Learning from mutations in an antibody against a bacterial cold shock protein

The target is a cold shock domain-containing protein from a Bdellovibrionales bacterium, and its sequence is MALGRVKCFYSQQGYGFIEQNDGRPVYFHYTAWSEGGIPDRSIEGVDVDFDLLETSRGPEATNIRPLGRSGP
The starting antibody, with each chain numbered sequentially from its first residue, is VH: QVQLQQPGAELVRPGASVKLSCKASGYTSDISFMNWFKQRPDQGLEWIGRILPYFGETHYNQKFKDKAILTVDRSSSTAYMQLSSLTSEDSAVYYCTRDKDEDIDTGILAYWGQGTSVTVSS VL: DVVMTQTPLSLPVSLGDQASISCRSSQTRLNINGKIYVHWYLQKPGQSPKLLIYKDSNRASGVPDRFSGSGSGTDFTLKISRVEAEDLGVYFCSQGTPTSSTFGGGTKLEIK

This is the structural model for those sequences.
């Protein structure tokens, strides 16, 4: 289990990136988002916990759970 | 302090190709799209397309799909746009741009290169 | 697709005048799942565009407070309270994300 904040969500593409405390980006597909449906850009800035997988294309987040909104 | 460095001018012949560069320095992000715009004299800005350096993923304005190819070299923080089959209508200034760091993918284009003036003439 | 219509196309002024530039979006707030924001840019002669106002009314870093932006519905306005020589150039409004960013046609602010 890892912690981070949603840095951006490209809603037309259905993916985004979580930034961890060290600034490392972690990719996620919207299906990893714990709530049903397709999220929109309102998830940007939300603090999350997630399961981190190391893949051949880099780190990827799964089982993403929002912890609350951390900025305006 | 993100800076986007573009060469100032390119003179090319009709029918040729040109590869324009945009070197990012200062603070760069592989997860933010680099955009490209065309501006002819006394005209507005036309969006050509964008590239995400993290994956090399590209999106094009349909008008430019057969004209422009976007690539990136992540190791040098340099984005490229190749324009092919050049005609006089391709004579323009071409800009690379990026979103504001705090507001990625919001359409707030805070960082602009100085532009490359492409002149297509015999 | 969104169309951004700027008026006027040319705005001749004397130094010290107040200037007002309008931008209208073809898209209404009721047709958007989220708030519409307009951004403003100044392109001085021989230079690239520079961000001036973002999200309707926020001034970018280093932009003097004589610049103000406002908007309601589909109508957006940039005002300059006292025009100075360094304010001359072409002003653009824009709306949307980079993939759907649409720029207005521009307004040239010039000396009478």
């Amino acid at each position: 289990m890892a912690l981070g904040r949603v840095k951006c969500f490209y809603s037309q593409q259905g993916y985004g990136f979580i930034e961890q405390n060290d600034g490392r980006p972690v990719y996620f597909h919207y299906t990893a988002w714990s709530e049903g449906g397709i999220p929109d850009r309102s998830i940007e800035g939300v603090d999350v916990d997630f399961d981190l997988l190391e893949t051949s294309r880099g780190p990827e987040a799964t089982n993403i759970r929002p912890l609350g909104r951390s900025g305006p | 302090q993100v800076q986007l460095q573009q060469p100032g001018a390119e003179l090319v012949r009709p029918g040729a190709s040109v590869k324009l560069s945009c070197k990012a320095s200062g603070y760069t992000s592989d997860i933010s799209f680099m955009n490209w715009f065309k501006q002819r004299p006394d005209q507005g800005l036309e969006w050509i397309g964008r590239i995400l350096p993290y994956f090399g993923e590209t999106h094009y304005n349909q008008k430019f799909k057969d004209k422009a190819i976007l690539t990136v070299d992540r190791s040098s923080s340099t984005a490229y746009m190749q324009l092919s089959s050049l005609t006089s209508e391709d004579s323009a200034v071409y800009y690379c741009t990026r979103d504001k760091d705090e507001d990625i993918d919001t359409g707030i284009l805070a960082y602009w290169g100085q532009g490359t003036s492409v002149t297509v003439s015999s | 697709d969104v169309v951004m219509t700027q008026t006027p196309l040319s705005l001749p002024v004397s130094l010290g005048d107040q200037a007002s530039i309008s931008c209208r979006s073809s898209q209404t707030r009721l047709n958007i799942n989220g708030k519409i924001y307009v951004h403003w840019y100044l392109q001085k002669p021989g230079q690239s565009p520079k961000l001036l106002i973002y999200k309707d009314s926020n001034r970018a870093s280093g932009v003097p407070d004589r610049f103000s932006g406002s908007g309601s519905g589909t109508d957006f306005t940039l005002k300059i309270s006292r025009v100075e020589a360094e304010d001359l150039g072409v002003y653009f409004c824009s709306q949307g994300t980079p993939t759907s960013s649409t720029f207005g046609g521009g307004t040239k602010l010039e000396i009478k």
Nothing here was measured: the structures are computed, and the effect of each sequence change is inferred from how a structure prediction model rates the interface.

What happens if four heavy-chain positions change at once? Take a mutant with Ile31Glu and Phe33Asn in the first binding loop, Phe55Ile in the second and Thr106Pro in the third. In the starting antibody, our first baseline, Ile31 lies against target Lys7, Phe17 and Pro25, and its backbone hydrogen-bonds to target Tyr10. Phe33 also rests on Tyr10, Phe55 covers target Tyr27 and Arg57, and Thr106 only grazes target Arg41. Computed binding goes down by a large margin, so the baseline stays. The model no longer settles on a reliable placement, which leaves no new contacts to interpret. One plausible contributor is the loss of greasy surface at positions 31 and 33, but the four mutations cannot be separated.

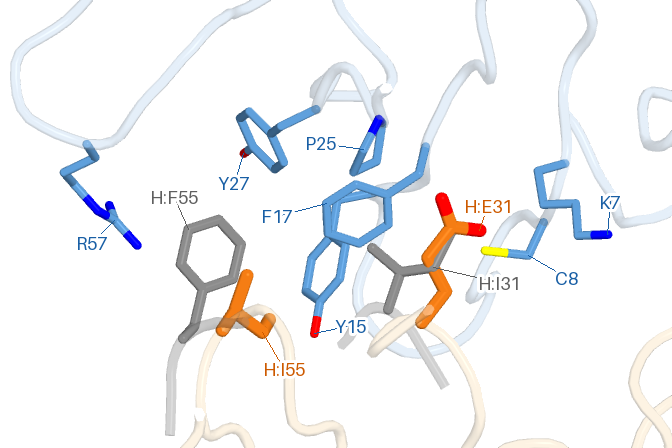
Heavy-chain Ile31Glu and Phe55Ile, laid onto the earlier design's pose near target Lys7, Phe17, Pro25, Tyr27 and Arg57, with the old side chains gray, the new ones orange and the target blue. In every panel, a dashed line is a polar contact in that particular model; only those that persist from model to model count as bonds in the text.

Now consider a single mutation in the second heavy-chain loop, Tyr54Trp. The tyrosine sits against target Phe17 and little else. Does a larger aromatic ring system fit here, or is it too bulky? The mutant is expected to help, and by a lot, so it becomes the baseline. Trp54 keeps Phe17 and adds target Pro25, Tyr27 and Pro59. The likely reason is size: tryptophan offers more flat, nonpolar surface to a patch rich in aromatic residues and prolines.

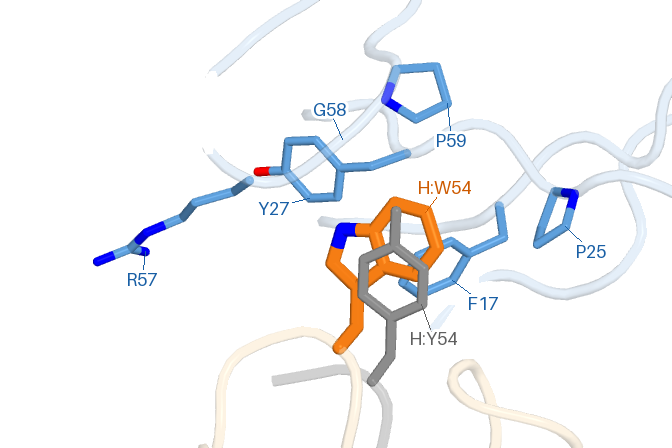
Heavy-chain Tyr54Trp beside target Phe17, Pro25, Tyr27 and Pro59.

How much can one extra carbon matter? Heavy-chain Asp105, in the third loop, touches target Tyr10, and its backbone hydrogen-bonds to target Arg41. The mutation Asp105Glu keeps the negative charge and lengthens the side chain. Computed binding goes down sharply, and the baseline is unchanged. Curiously, Glu105 gains contacts: it reaches target Ser11 with hydrogen bonds and lies against Arg41 as well as Tyr10. Meanwhile its neighbor, heavy-chain Ile104, loses its packing against target Lys7 and its backbone hydrogen bond to Arg41. The longer side chain may disturb the loop around it, at a cost the new bonds do not repay.

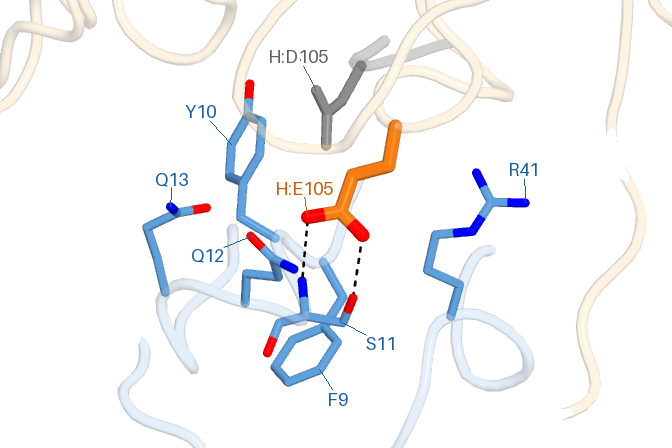
Heavy-chain Asp105Glu near target Tyr10, Ser11 and Arg41.

What if the heavy chain's nonpolar groups are redistributed? This mutant carries Phe33Trp, Trp54Thr, Ile104Val and Asp105Phe. In the baseline, Phe33 touches target Tyr10, Trp54 spreads over Phe17, Pro25, Tyr27 and Pro59, and Ile104 meets Lys7, Cys8 and Tyr10. Ile104 and Asp105 each also make a backbone hydrogen bond to Arg41, and Asp105 leans on Tyr10. The mutant is expected to hurt, so it is set aside. The antibody adopts a different pose, in which Phe105 finds target Lys7, Cys8, Phe17, Glu19 and Pro25, and Val104 meets Phe17 and Pro25. Thr54 reaches only Arg57, while Trp33 makes just glancing contacts. Phe105 may partly stand in for the missing tryptophan, but the blame cannot be divided among the four.

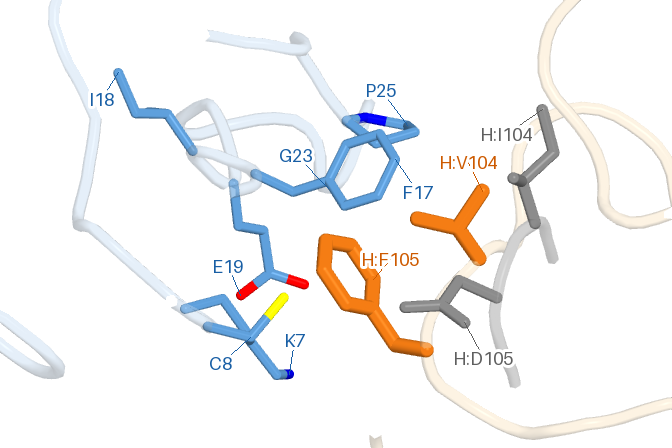
Heavy-chain Asp105Phe and Ile104Val near target Lys7, Cys8, Phe17 and Pro25, with the old binder laid onto the new pose.

Could an uncharged, flexible side chain serve at heavy-chain position 105? Asp105 still touches target Tyr10 and bonds through its backbone to Arg41, and the mutation is Asp105Met, alone. The answer is a large predicted loss, and the baseline holds. The model gives no dependable arrangement of the two proteins, so there are no new contacts to read. Methionine removes a negative charge close to the positive Arg41, which may contribute. Charge cannot be the whole story, though, since glutamate keeps it and also fares far worse.

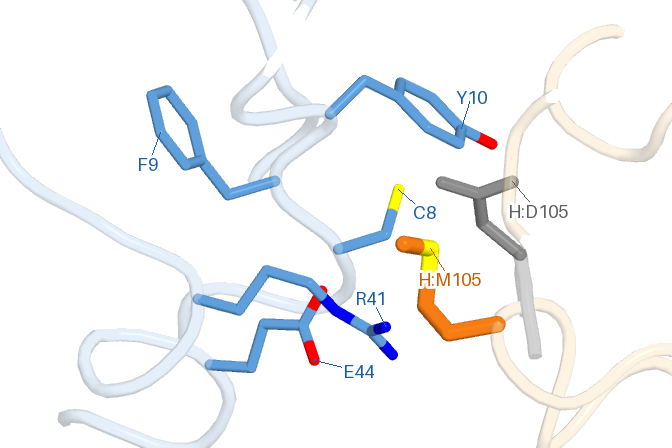
Heavy-chain Asp105Met near target Tyr10 and Arg41.

Earlier in the same loop, heavy-chain Asp101 makes a backbone hydrogen bond to target Lys7. Does Asp101Gln, which swaps a charged side chain for a neutral one, upset that? Computed binding holds steady, and the baseline is kept. Gln101 merely brushes Lys7. Elsewhere, heavy-chain Trp54 gains target Gly58, Phe55 gains Tyr15, and the side chain of framework residue Arg74 hydrogen-bonds to the backbone of Arg57. These small gains may offset the lost bond.

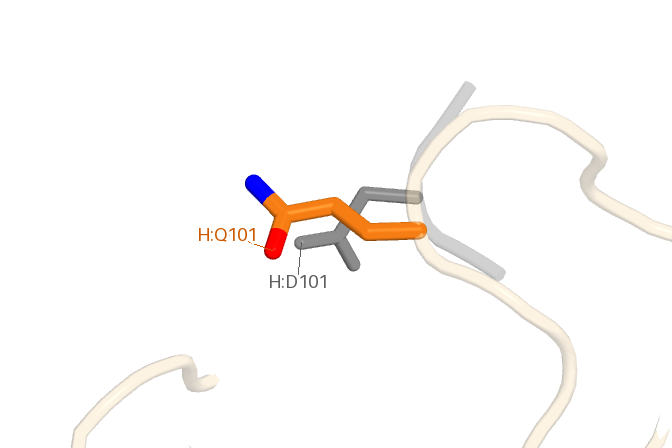
Heavy-chain Asp101Gln, with no target residue close enough to be drawn.

Next come three heavy-chain mutations, Ser32His in the first loop and Phe55Ile and Glu57Asp in the second, along with light-chain Pro98Thr. Ser32 just skims target Tyr10, Phe55 lies on Tyr27 and Arg57, Glu57 hydrogen-bonds to Tyr15 and rests against it, and light-chain Pro98 has no lasting contact with the target. Is this mix better or worse? It is expected to help, and it becomes the baseline. Ile55 keeps its old partners and adds target Tyr15, while Asp57 holds the same contacts as the glutamate did. Heavy-chain Trp54 also gains Arg57 and Gly58, and Leu52 gains Tyr10. The compact isoleucine may suit its spot, but no single mutation can claim the gain.

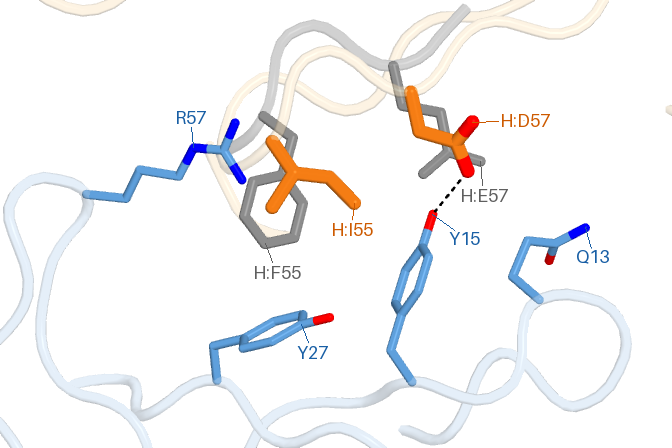
Heavy-chain Phe55Ile and Glu57Asp near target Tyr15, Tyr27 and Arg57.

How well does this interface tolerate polar side chains? The mutant combines heavy-chain Tyr27Lys, Arg50Gln, Trp54Gln and Asp105Gln. Tyr27 has no steady target contact, Arg50 grazes target Gln13, and Asp105 touches Tyr10. Trp54 now covers Phe17, Pro25, Tyr27, Arg57, Gly58 and Pro59. Computed binding goes down heavily, and the baseline stands. Again the model finds no trustworthy placement. Replacing the broad tryptophan with a smaller polar chain is a likely factor, though three other mutations came with it.

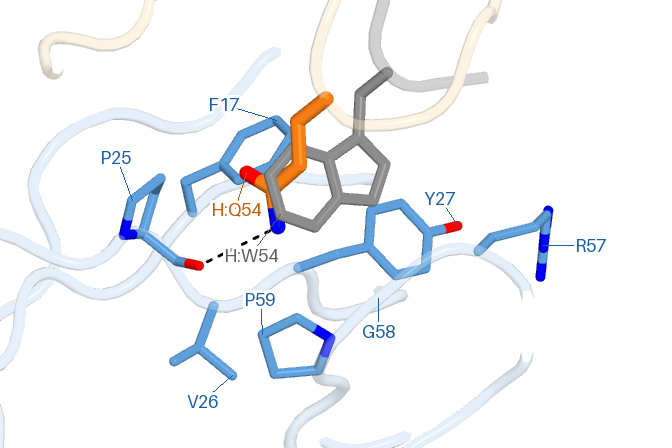
Heavy-chain Trp54Gln near target Phe17, Pro25, Tyr27, Arg57 and Pro59.

And the light chain? Ser101, in its third loop, makes no steady contact with the target. Does Ser101Asn, one polar residue for another, register at all? There is essentially no change in computed binding, so the baseline remains. Asn101 does not reach the target either, and the one difference noted is that heavy-chain Leu52 loses its touch on target Tyr10. A mutation this remote probably has little to act on.

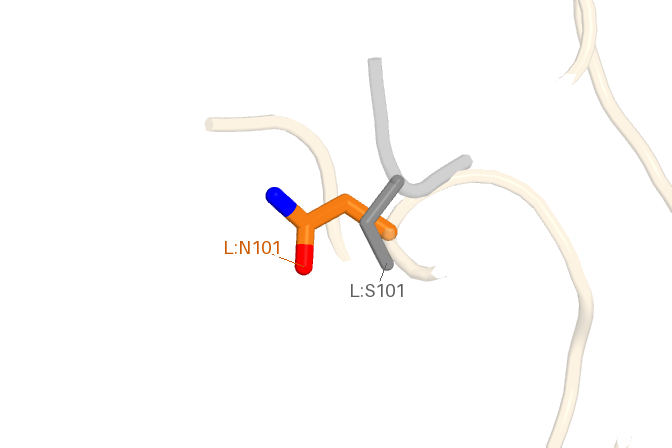
Light-chain Ser101Asn, with no target residue close enough to be drawn.

Consider three heavy-chain mutations: Ile31Glu, Ile104Val and Thr106Pro. Ile31 lies against target Lys7, Phe17 and Pro25 and bonds to Tyr10 through its backbone. Ile104 meets Cys8 and Tyr10, with a backbone bond to Arg41, which Thr106 lightly touches. This mutant is expected to hurt badly, and the baseline does not move. Glu31 keeps Phe17 and Pro25 but loses the Tyr10 bond, Val104 makes only fleeting contacts, and Pro106 makes none that last. Heavy-chain Asp105 gains a salt bridge with Arg41, which evidently does not make up the difference. A charged group against nonpolar Phe17 and Pro25 is a poor match, though the smaller valine and rigid proline may matter too.

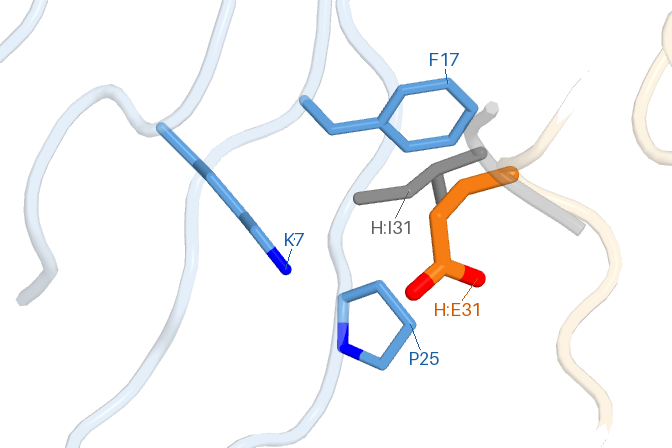
Heavy-chain Ile31Glu near target Lys7, Phe17 and Pro25.

What of residues that make no lasting target contact? Heavy-chain Lys100Ser and Glu102Asp sit in the third loop, and Gly96Glu in the third loop of the light chain. Computed binding barely moves, and the baseline is retained. None of the three new residues forms a steady contact, which fits the flat result, although small opposing effects could be hidden in the group.

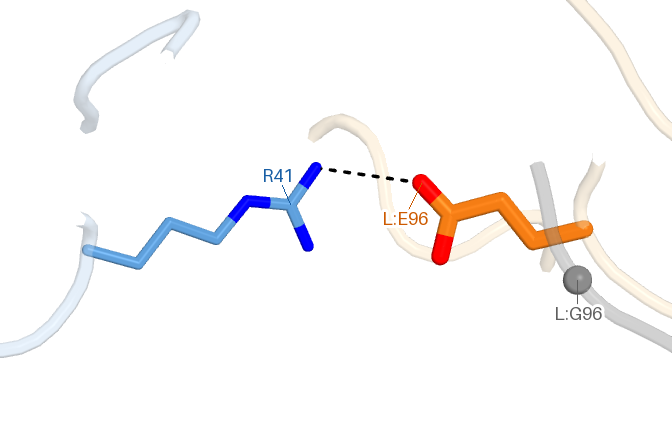
Light-chain Gly96Glu, with target Arg41 the only target residue drawn.

Return to heavy-chain Ile31, which still lies on target Lys7, Phe17 and Pro25 with its backbone bond to Tyr10. Is Ile31Asn, alone and uncharged, easier to accommodate? Computed binding goes down by a wide margin, and the baseline survives. The pose shifts. Asn31 touches Phe17, and its side chain hydrogen-bonds to the backbones of Pro25 and Pro59, while heavy-chain Trp54 loses both Phe17 and Pro25. A polar side chain probably cannot replace the nonpolar contact isoleucine makes here.

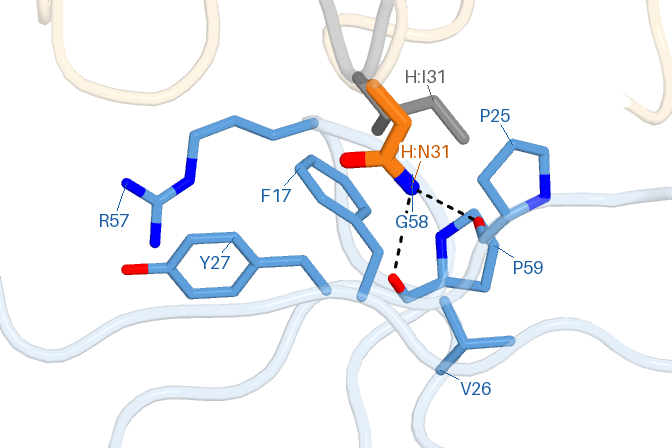
Heavy-chain Ile31Asn near target Phe17, Pro25 and Pro59, with the old binder laid onto the new pose.

Can charged side chains be exchanged for longer ones or for others of like charge? This mutant has heavy-chain His32Lys, Arg50Lys, Asp57Glu and Asp105Glu. His32 skims target Tyr10, Arg50 skims Gln13, Asp57 bonds to and rests against Tyr15, and Asp105 touches Tyr10. It is expected to hurt, so the baseline persists. Glu57 keeps the Tyr15 contacts, Lys50 loses Gln13, and Glu105 again gains Ser11 and Arg41 while Ile104 loses Cys8. The longer acid at 105 is a reasonable suspect, having fared far worse alone, but the group does not prove it.

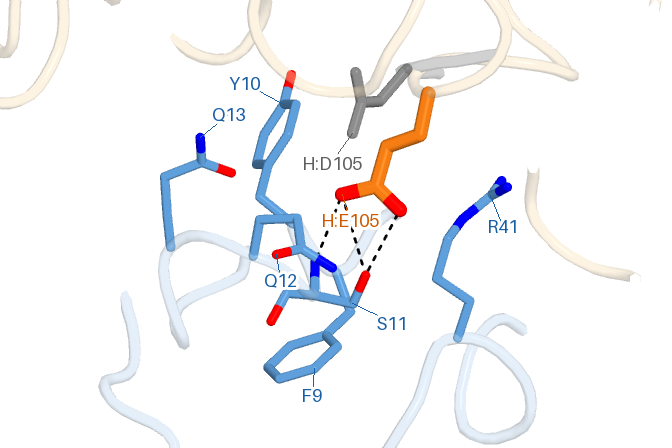
Heavy-chain Asp105Glu near target Tyr10, Ser11 and Arg41.

Now a trio at the margins: heavy-chain Lys100Ser and Thr106Ser, with light-chain Ile36Thr in the first loop. Only Thr106 comes near the target, grazing Arg41. Do such mutations count? Computed binding goes up, and this mutant becomes the baseline. Yet none of the new residues has a steady target contact, and heavy-chain Leu52 even loses Tyr10. The contacts do not explain the gain, nor do they show which mutation matters.

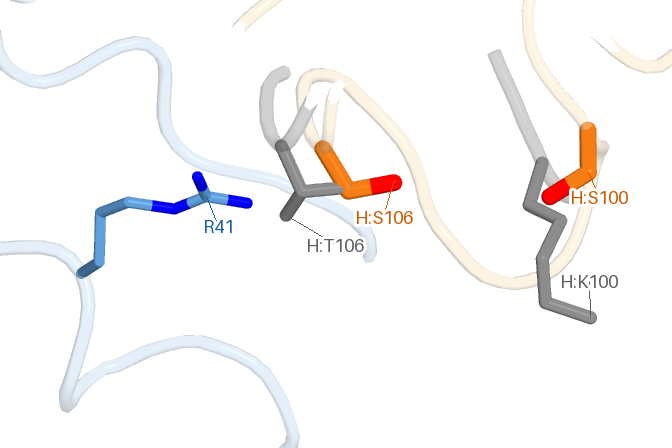
Heavy-chain Thr106Ser and Lys100Ser, with target Arg41 drawn.

Is leucine as good as isoleucine? The mutant joins heavy-chain Ile31Leu with Ser29Gly and Asp57Pro. Ile31 touches target Phe17 and Pro25 and bonds to Tyr10 through its backbone, Ser29 brushes Pro25, and Asp57 bonds to Tyr15. Computed binding goes down greatly, and the baseline is left as it was. The pose shifts: Leu31 keeps the Tyr10 bond but moves to Lys7 and Cys8, and Pro57 has no steady contact. Proline cannot offer the acidic group that engaged Tyr15, a probable part of the loss, with leucine's share unknown.

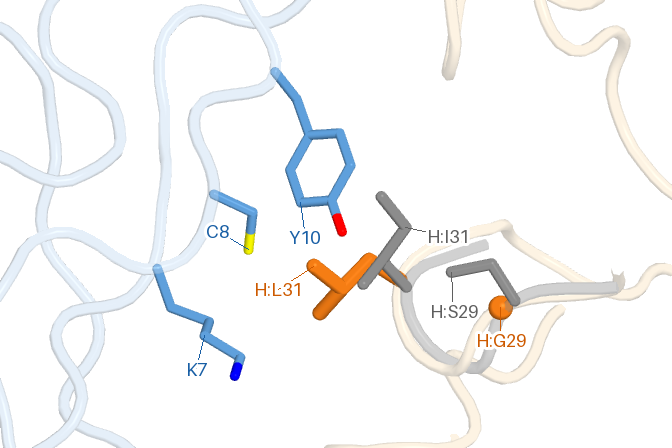
Heavy-chain Ile31Leu and Ser29Gly near target Lys7, Cys8 and Tyr10, with the old binder laid onto the new pose.

The best design is therefore the mutant with Lys100Ser, Thr106Ser and light-chain Ile36Thr, built on the earlier gains, and its computed binding is far better than the starting antibody's: VH: QVQLQQPGAELVRPGASVKLSCKASGYTSDIHFMNWFKQRPDQGLEWIGRILPWIGDTHYNQKFKDKAILTVDRSSSTAYMQLSSLTSEDSAVYYCTRDSDEDIDSGILAYWGQGTSVTVSS VL: DVVMTQTPLSLPVSLGDQASISCRSSQTRLNINGKTYVHWYLQKPGQSPKLLIYKDSNRASGVPDRFSGSGSGTDFTLKISRVEAEDLGVYFCSQGTTTSSTFGGGTKLEIK

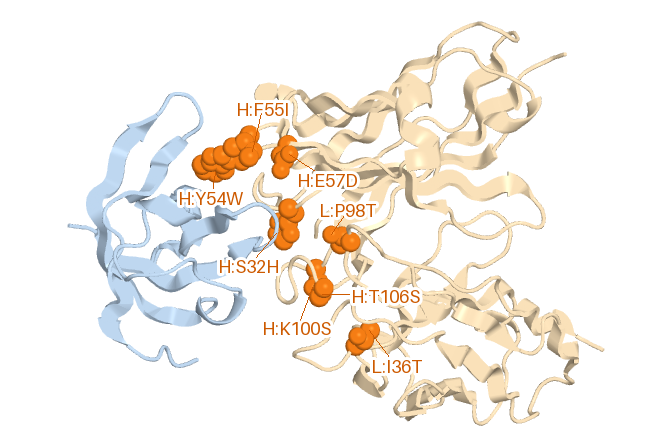
The whole final complex, with the target pale blue, the binder pale orange and the side chains that differ from the start shown as orange spheres.

What, then, does this target want from a binder? The predictions favor a heavy-chain interface built around a broad aromatic side chain at position 54, where tryptophan covers target Phe17, Pro25, Tyr27 and the Arg57 to Pro59 stretch. Tyrosine is predicted to be weaker there, and threonine and glutamine appear only in losing groups. Position 31 favors isoleucine against Phe17 and Pro25: asparagine alone is expected to hurt badly, while glutamate and leucine were tested only in company. Position 105 favors aspartate by Tyr10 and Arg41, since both glutamate and methionine fail on their own in the model.

Other lessons are softer. At position 57 a short acid facing Tyr15 looks suitable, but glutamate makes the same contacts, and proline is best avoided. Isoleucine at 55 belongs to one gain and one heavy loss, so its own worth is open. Keeping phenylalanine at 33 and isoleucine at 104 is prudent, because their replacements occur only in losing mutants, as does proline at 106. The light chain makes no steady target contact, and changes there are expected to matter less directly, though two sit within winning groups for reasons the contacts do not reveal.